Scientist: What is the target?

Colleague: It is calcium and integrin-binding protein 1 from Obtectomera, possibly just one domain of it. The site is mostly helical, with a hydrophobic core bordered by loops and charged residues. All structures and binding outcomes here are computational estimates, and none has been measured.

Scientist: The target sequence is: MGSSQSYPGLTQDVLEDYASLTYLNKGEILYLMKKFYSIGPEKIQHDFHHRFSREDILSKFHVLENNPFQDRIFSVFSSKNDDCFSFEDLVDLCSAMSAECPAVVKAAWAFRIFDLDGDNQITANDINGIVDRLTLNTKGDNVENCLDQESKRQIAKVILDEIKENARFVRRFGPPEKNCVPWWY

The starting design, a 63-residue minibinder, is: EKLLGLSEEEIKEKRKELEKKPIKDFTPKDRVIFFQPFGEGFYFPLFDEEDKKEIKEIEKNLK

Here is the predicted structure of the unmutated complex.
């Protein structure tokens, strides 16, 4: 069985381009299309560039469903700022989250995600917001699973130290969309 | 300073274990370990073990 998988718009040339421009291999890209296509095959058959809503995406990508930064992930990776993903937007997200993605590139994406107020700086309020999201007690959590305020402060300090180190590289060499990736790691 | 009293090695090991657990079942401590925002720490796999099996099958057919 040597025939390739076939999806309208995802030709061999397009597949090669995604594989060369991302940290994903062809198998991962085809699997992503399999899941993406299954949300609404007729929509993709009529328009390869169709954009599915957050709710539709979450129906097939459960790891995002309970992610404490779900809203930020959609805000950063939705190329039209409409809370929807195209296939390319999904590929960009999965590329950024790939183990093959270099730490410096991950830090650049993380900076955008955790800049909660969008001012290109991560402030003390942002750090407190990050800690609050990570440490939020859910209903039914017993006391032994809860983190006390001293633990939250120590977590905030670790996060701040990491952000300071990464922010120095970003500020010194420009925003992530400039020449900040190839050699400043 | 250690995160939650854990070394970097202990954190890496716990993250690997957490990759196999549904995020909805994470405790606050689990979320801190898993979703710490920077360094090598901010990522989460989008592919579970069943996804990886399917990806390997797809790769076999790419010849």
């Amino acid at each position: 069985m040597g025939s390739s998988q076939s999806y309208p718009g995802l030709t061999q040339d397009v597949l090669e381009d995604y594989a060369s421009l991302t940290y994903l291999n062809k198998g991962e890209i085809l699997y992503l299309m399999k899941k993406f296509y299954s949300i609404g095959p007729e929509k993709i058959q009529h328009d390869f560039h169709h954009r599915f809503s957050r709710e539709d995406i979450l129906s097939k990508f459960h790891v995002l469903e309970n992610n404490p930064f779900q809203d930020r992930i959609f805000s950063v990776f939705s190329s039209k700022n409409d809370d929807c993903f195209s296939f390319e937007d999904l590929v960009d997200l999965c590329s950024a989250m790939s183990a093959e993605c270099p730490a410096v590139v991950k830090a650049a994406w993380a900076f955008r995600i955790f800049d909660l107020d969008g001012d290109n700086q991560i402030t003390a309020n942002d750090i407190n917001g990050i800690v609050d999201r990570l440490t939020l007690n859910t209903k039914g959590d017993n006391v032994e699973n809860c983190l006390d305020q001293e633990s939250k402060r120590q977590i905030a300090k670790v996060i701040l130290d990491e952000i300071k180190e990464n922010a120095r590289f970003v500020r010194r060499f420009g925003p992530p969309e400039k020449n900040c990736v190839p050699w400043w790691y | 300073e250690k995160l939650l009293g854990l070394s970097e090695e202990e954190i890496k090991e716990k993250r690997k274990e957490l990759e196999k657990k549904p995020i909805k079942d994470f405790t606050p401590k689990d979320r801190v370990i898993f979703f710490q925002p920077f360094g090598e720490g901010f990522y989460f796999p989008l592919f579970d073990e069943e996804d990886k099996k399917e990806i390997k099958e797809i790769e076999k057919n790419l010849k």

What does Q36A do in the binder's central loop?

Colleague: Predicted affinity is higher. Q36 makes no consistent contact, whereas A36 rests against the target's I159, and the backbone of binder G39 gains a hydrogen bond to target E162. A small nonpolar group probably lets the loop settle closer. This candidate becomes the parent, although its E1 and E8 now lie near like charges, the target's D161 and E162.

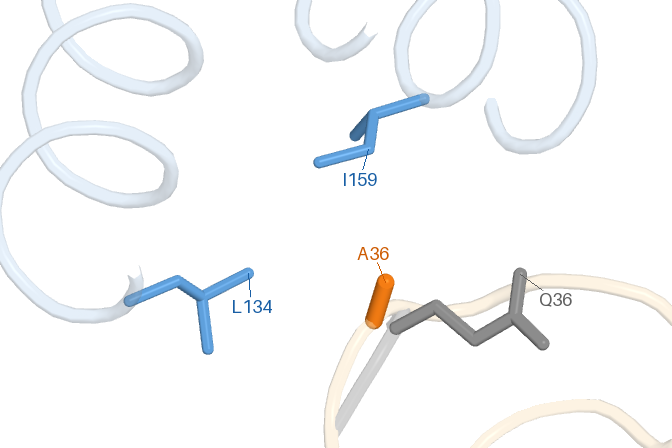
Q36A near target L134 and I159, with the old side chain gray, the new one orange and target residues blue. In every panel, a dashed line is a polar contact in that particular model; the text follows the consensus of the predictions, so the two can differ.

Scientist: What about I23A, in a loop, with E59N in the third helix?

Colleague: Predicted affinity is essentially unchanged, so the parent stays. A23 gives up the target's V63 and only grazes N66. N59 keeps the glutamate's hydrogen bond to target N25 and adds one to the backbone of G27. The edits may offset each other, or both may matter little.

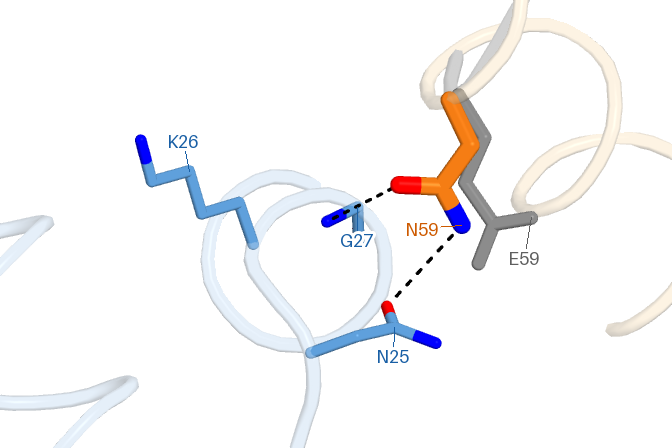
E59N beside target N25, K26 and G27.

Scientist: And E1M at the N-terminus, E8K in the first helix and F44M in the central loop?

Colleague: Together they give higher predicted affinity and a new parent. M1 still touches the target's V158 and lies against D161 without a like charge. K8 turns a likely repulsion from target E162 into a salt bridge. M44 keeps the target's L64, I73 and M97, trading V63 and N67 for L93. Each is plausible chemistry, but this candidate cannot divide the credit.

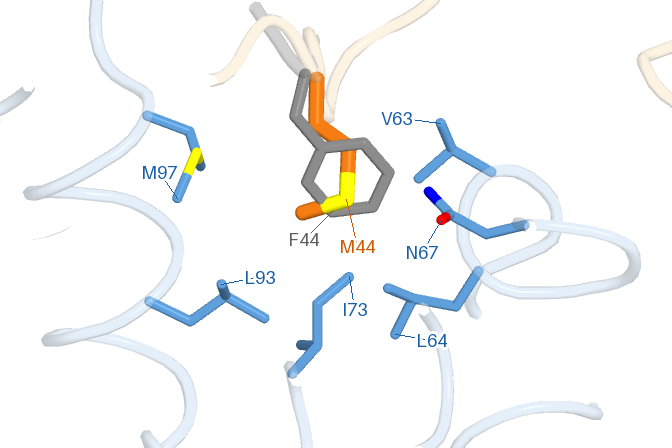
F44M among target V63, L64, N67, I73, L93 and M97.

Scientist: How do the loop edits L4F, P37R and F38L fare?

Colleague: Predicted affinity is lower, and they are dropped. F4 adds the target's L147 to I155, and L38 moves from V158 to A110, F114, E162 and I163. However, R37 abandons proline's hydrophobic partners, F114, I159 and I163, and the binder's K8 loses its salt bridge. Replacing a rigid, nonpolar proline with a flexible, charged residue may unseat the loop.

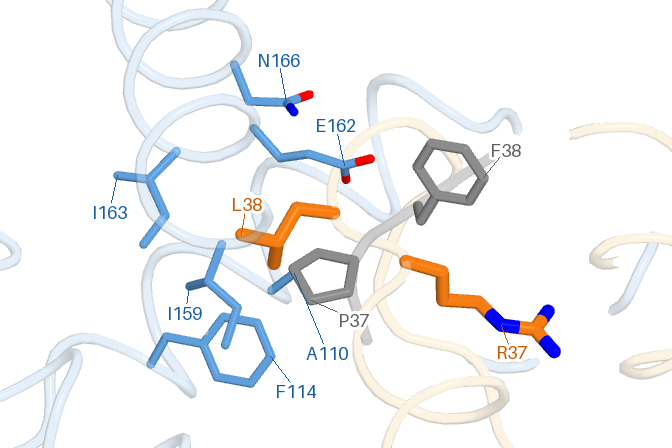
P37R and F38L, with the old binder overlaid on the new pose, near target A110, F114, I159, E162, I163 and N166.

Scientist: What happens with F47T, just before the third helix?

Colleague: That edit lowers predicted affinity and is not kept. The phenylalanine lies against the target's E28, Y31 and L32, while threonine makes no lasting contact. It seems too short and polar to cover that surface.

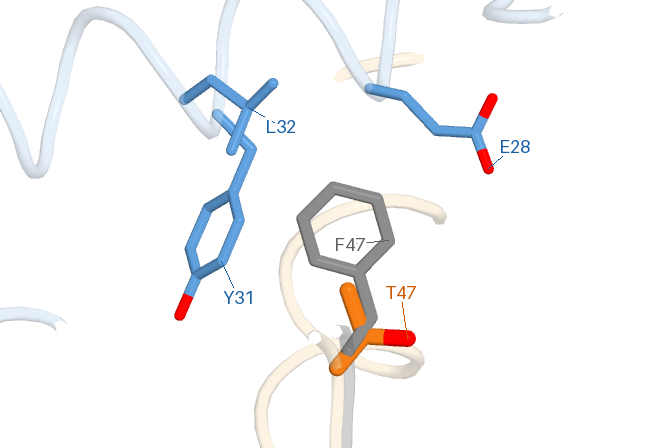
F47T beside target E28, Y31 and L32.

Scientist: And L4V, near the N-terminus?

Colleague: There is no clear change in predicted affinity, so L4 stays. Both side chains touch the target's I155, which suggests a smaller hydrophobic group is enough here.

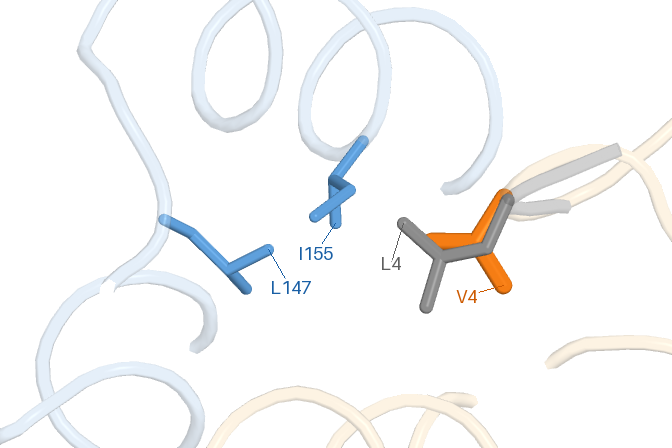
L4V near target L147 and I155.

Scientist: What does R31V do in the second helix?

Colleague: Predicted affinity comes out lower, so the parent keeps R31. Arginine hydrogen-bonds to the backbone of the target's L134 and L136. Valine still touches L134, but its side chain cannot donate hydrogen bonds. The binder's P28, F35 and A36 also lose contacts, so arginine probably anchors this whole stretch.

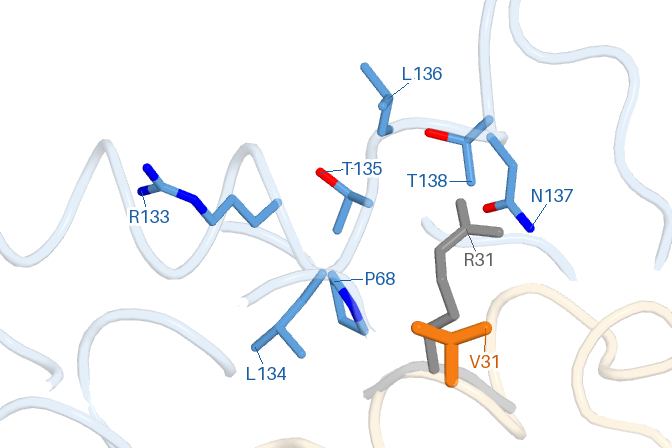
R31V beside target P68 and the stretch from R133 to T138.

Scientist: How about L3F near the N-terminus, P28V in the second helix and E59V in the third?

Colleague: This candidate has lower predicted affinity and is set aside. F3 touches the target's I155 and V158, as leucine does. V28 retains proline's partners, adding target N137 and a backbone hydrogen bond to N145. V59 cannot make the glutamate's hydrogen bond to N25, and the binder's R31 and F35 lose their nonpolar contact with target L134. Those losses may outweigh the gains, but no edit is isolated.

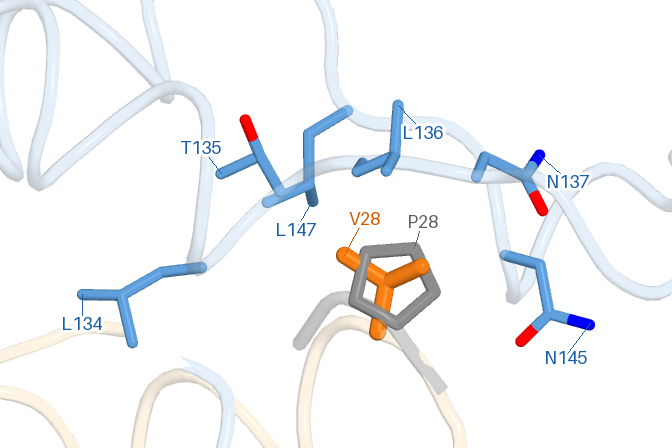
P28V near target L134, T135, L136, N137, N145 and L147.

Scientist: What about A36V and P37I in the central loop, with I55V in the third helix?

Colleague: Predicted affinity is much lower, and none is carried forward. V55 keeps isoleucine's contacts with the target's G27, E28 and Y31. V36, however, loses I159, and I37 leaves F114, I159 and I163 and merely brushes E162. The binder's K8 salt bridge goes too. Neighboring beta-branched residues may distort the loop, so being hydrophobic appears insufficient here.

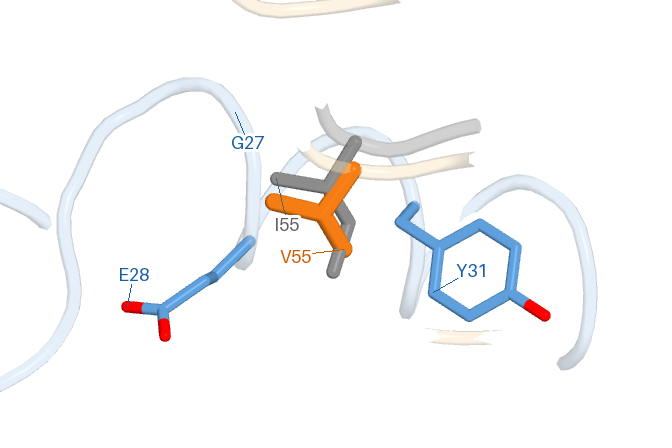
I55V beside target G27, E28 and Y31.

Scientist: What if M44F alone puts the phenylalanine back?

Colleague: The result is lower predicted affinity, so M44 stays. The ring keeps the target's L64, I73 and M97 but misses L93, and the binder's F42 loses I73. Flexible methionine probably fits this pocket better than a rigid ring. That supports a share of the earlier gain for F44M.

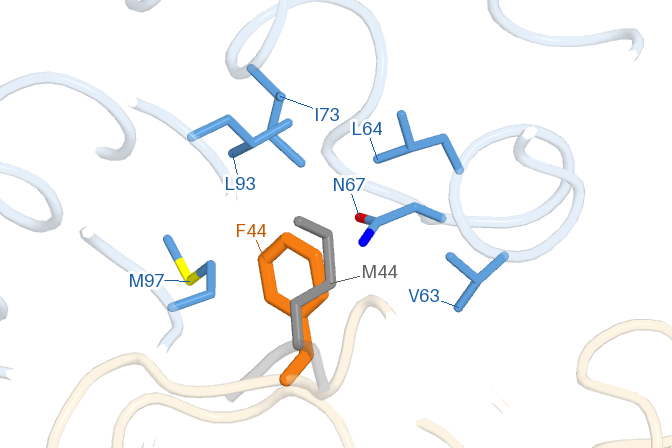
M44F among target V63, L64, N67, I73, L93 and M97.

Scientist: And K8N in the first helix, I23W in a loop and E54W in the third helix?

Colleague: With these, predicted affinity is lower, and the parent is unchanged. W23 adds the target's N67 to V63 and N66. N8 loses the salt bridge to target E162, and W54 still touches Y31 but replaces the salt bridge to K34 with simple contact. The binder's F42 also loses target F69 and I73. Extra bulk at the rim apparently does not repay those losses.

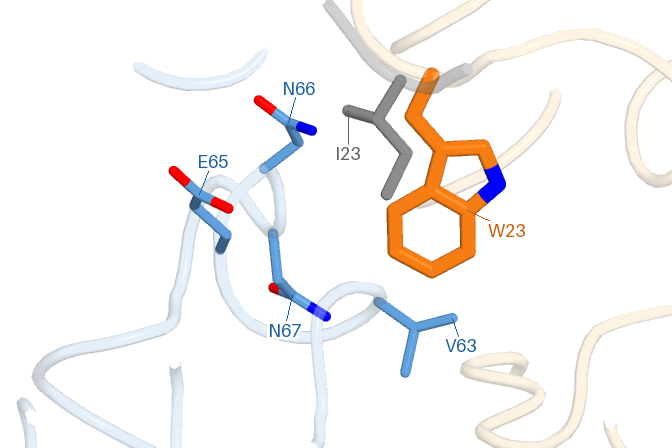
I23W near target V63, E65, N66 and N67.

Scientist: How do F38Y and G39L fare in the central loop?

Colleague: They lower predicted affinity and are discarded. Y38 keeps the target's V158 and adds E162, while L39 preserves glycine's backbone hydrogen bond to E162. These local contacts do not explain the result. Further away, the binder's F42 loses target I73 and M44 loses L64, so the loop may depend on glycine's backbone freedom.

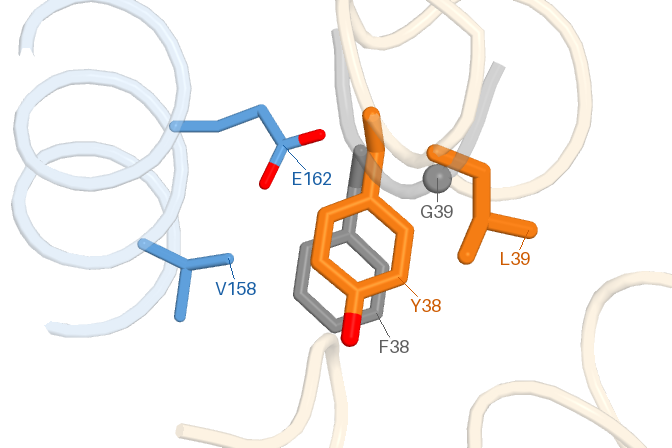
F38Y and G39L beside target V158 and E162.

Scientist: What about L46F in the central loop with D51E in the third helix?

Colleague: Predicted affinity is higher, making this the parent. F46 retains leucine's contacts with the target's V63, L93 and C94, gives up M97 and reaches L32 and F61. E51 keeps aspartate's hydrogen bond to target Y31 and salt bridge to K35. The ring may fill its pocket more fully, though the longer acid could also contribute.

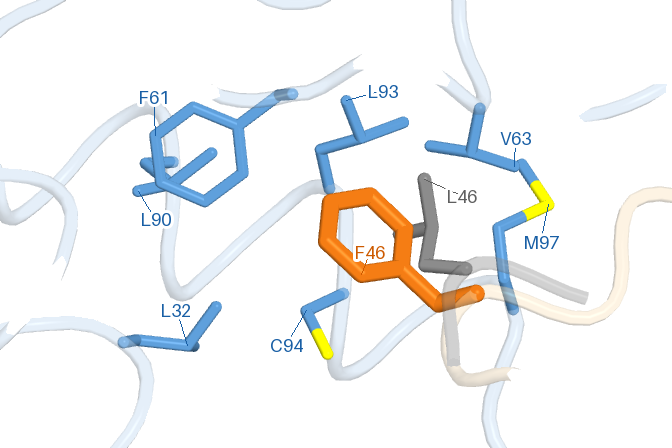
L46F among target L32, F61, V63, L90, L93, C94 and M97.

Scientist: And I23A with F46L?

Colleague: Predicted affinity stays about level, and the parent stands. A23 touches the target's N66, as isoleucine does. L46 retains C94 and regains M97 but loses L32, F61, V63 and L93. Those losses cost surprisingly little, and E51 is still present, so the previous gain cannot be credited to F46 alone.

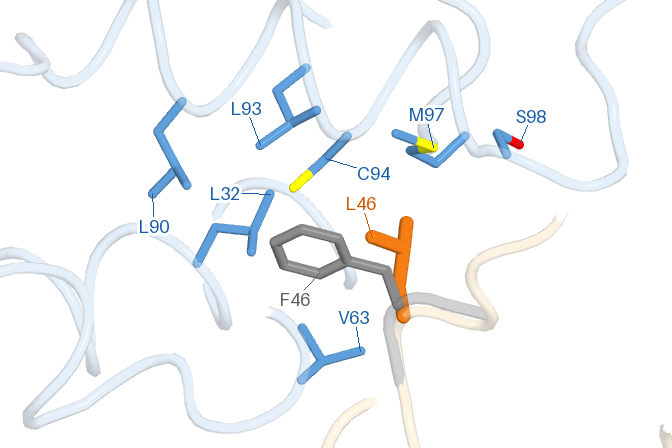
F46L among target L32, V63, L90, L93, C94, M97 and S98.

Scientist: What do A36M and M44F do together?

Colleague: Lower predicted affinity follows, so neither is kept. M36 adds the target's I155 and V158 to I159, but F44 again misses L93. The binder's R31 loses its hydrogen bond to the backbone of target L134, while gaining a salt bridge to D141. Since M44F is unfavorable alone, the effect of M36 remains uncertain.

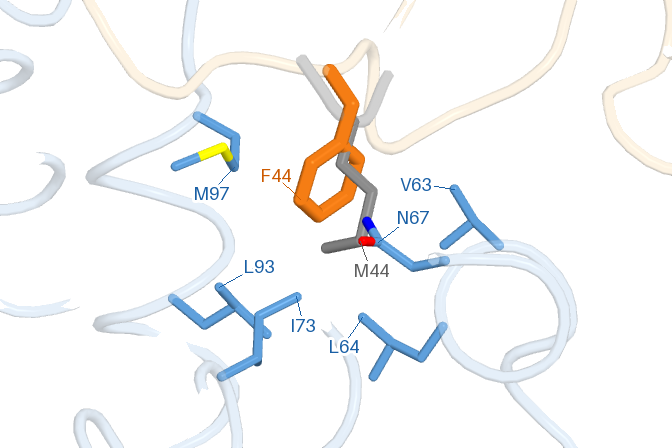
M44F near target V63, L64, N67, I73, L93 and M97.

Scientist: Which design is best overall?

Colleague: It is the one carrying E1M, E8K, Q36A, F44M, L46F and D51E. Its predicted affinity is much higher than the starting design's, and its interface is modelled with confidence.

Its sequence is: MKLLGLSKEEIKEKRKELEKKPIKDFTPKDRVIFFAPFGEGFYMPFFDEEEKKEIKEIEKNLK

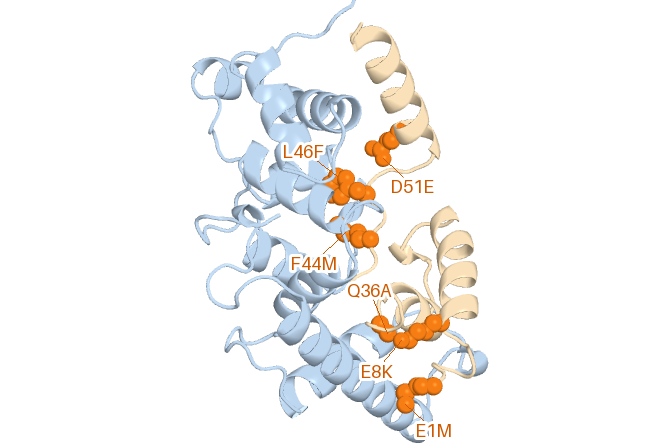
The final complex, with the target pale blue, the binder pale orange and side chains that differ from the start as orange spheres.

Scientist: So what does this target want from a binder?

Colleague: The predictions favor a central loop that fits the hydrophobic core closely. That means a small A36 and a rigid P37 against the target's I159, F42 by I113 and F114, a flexible M44 reaching L93, phenylalanine or leucine at 46, and a large hydrophobic group such as F47 against Y31 and L32.

Around the core, they favor binder R31 hydrogen-bonding to the target's backbone, a positive residue at 8 facing E162, and acids at 51 and 54 facing K35 and K34, although the charge pairs are never tested alone. Binder positions 4 and 23 appear to tolerate smaller side chains.

They disfavor shrinking R31 or F47 and putting phenylalanine at 44. With less certainty, because those edits come in combinations, they also disfavor replacing P37 or G39 and trading salt bridges for bulk.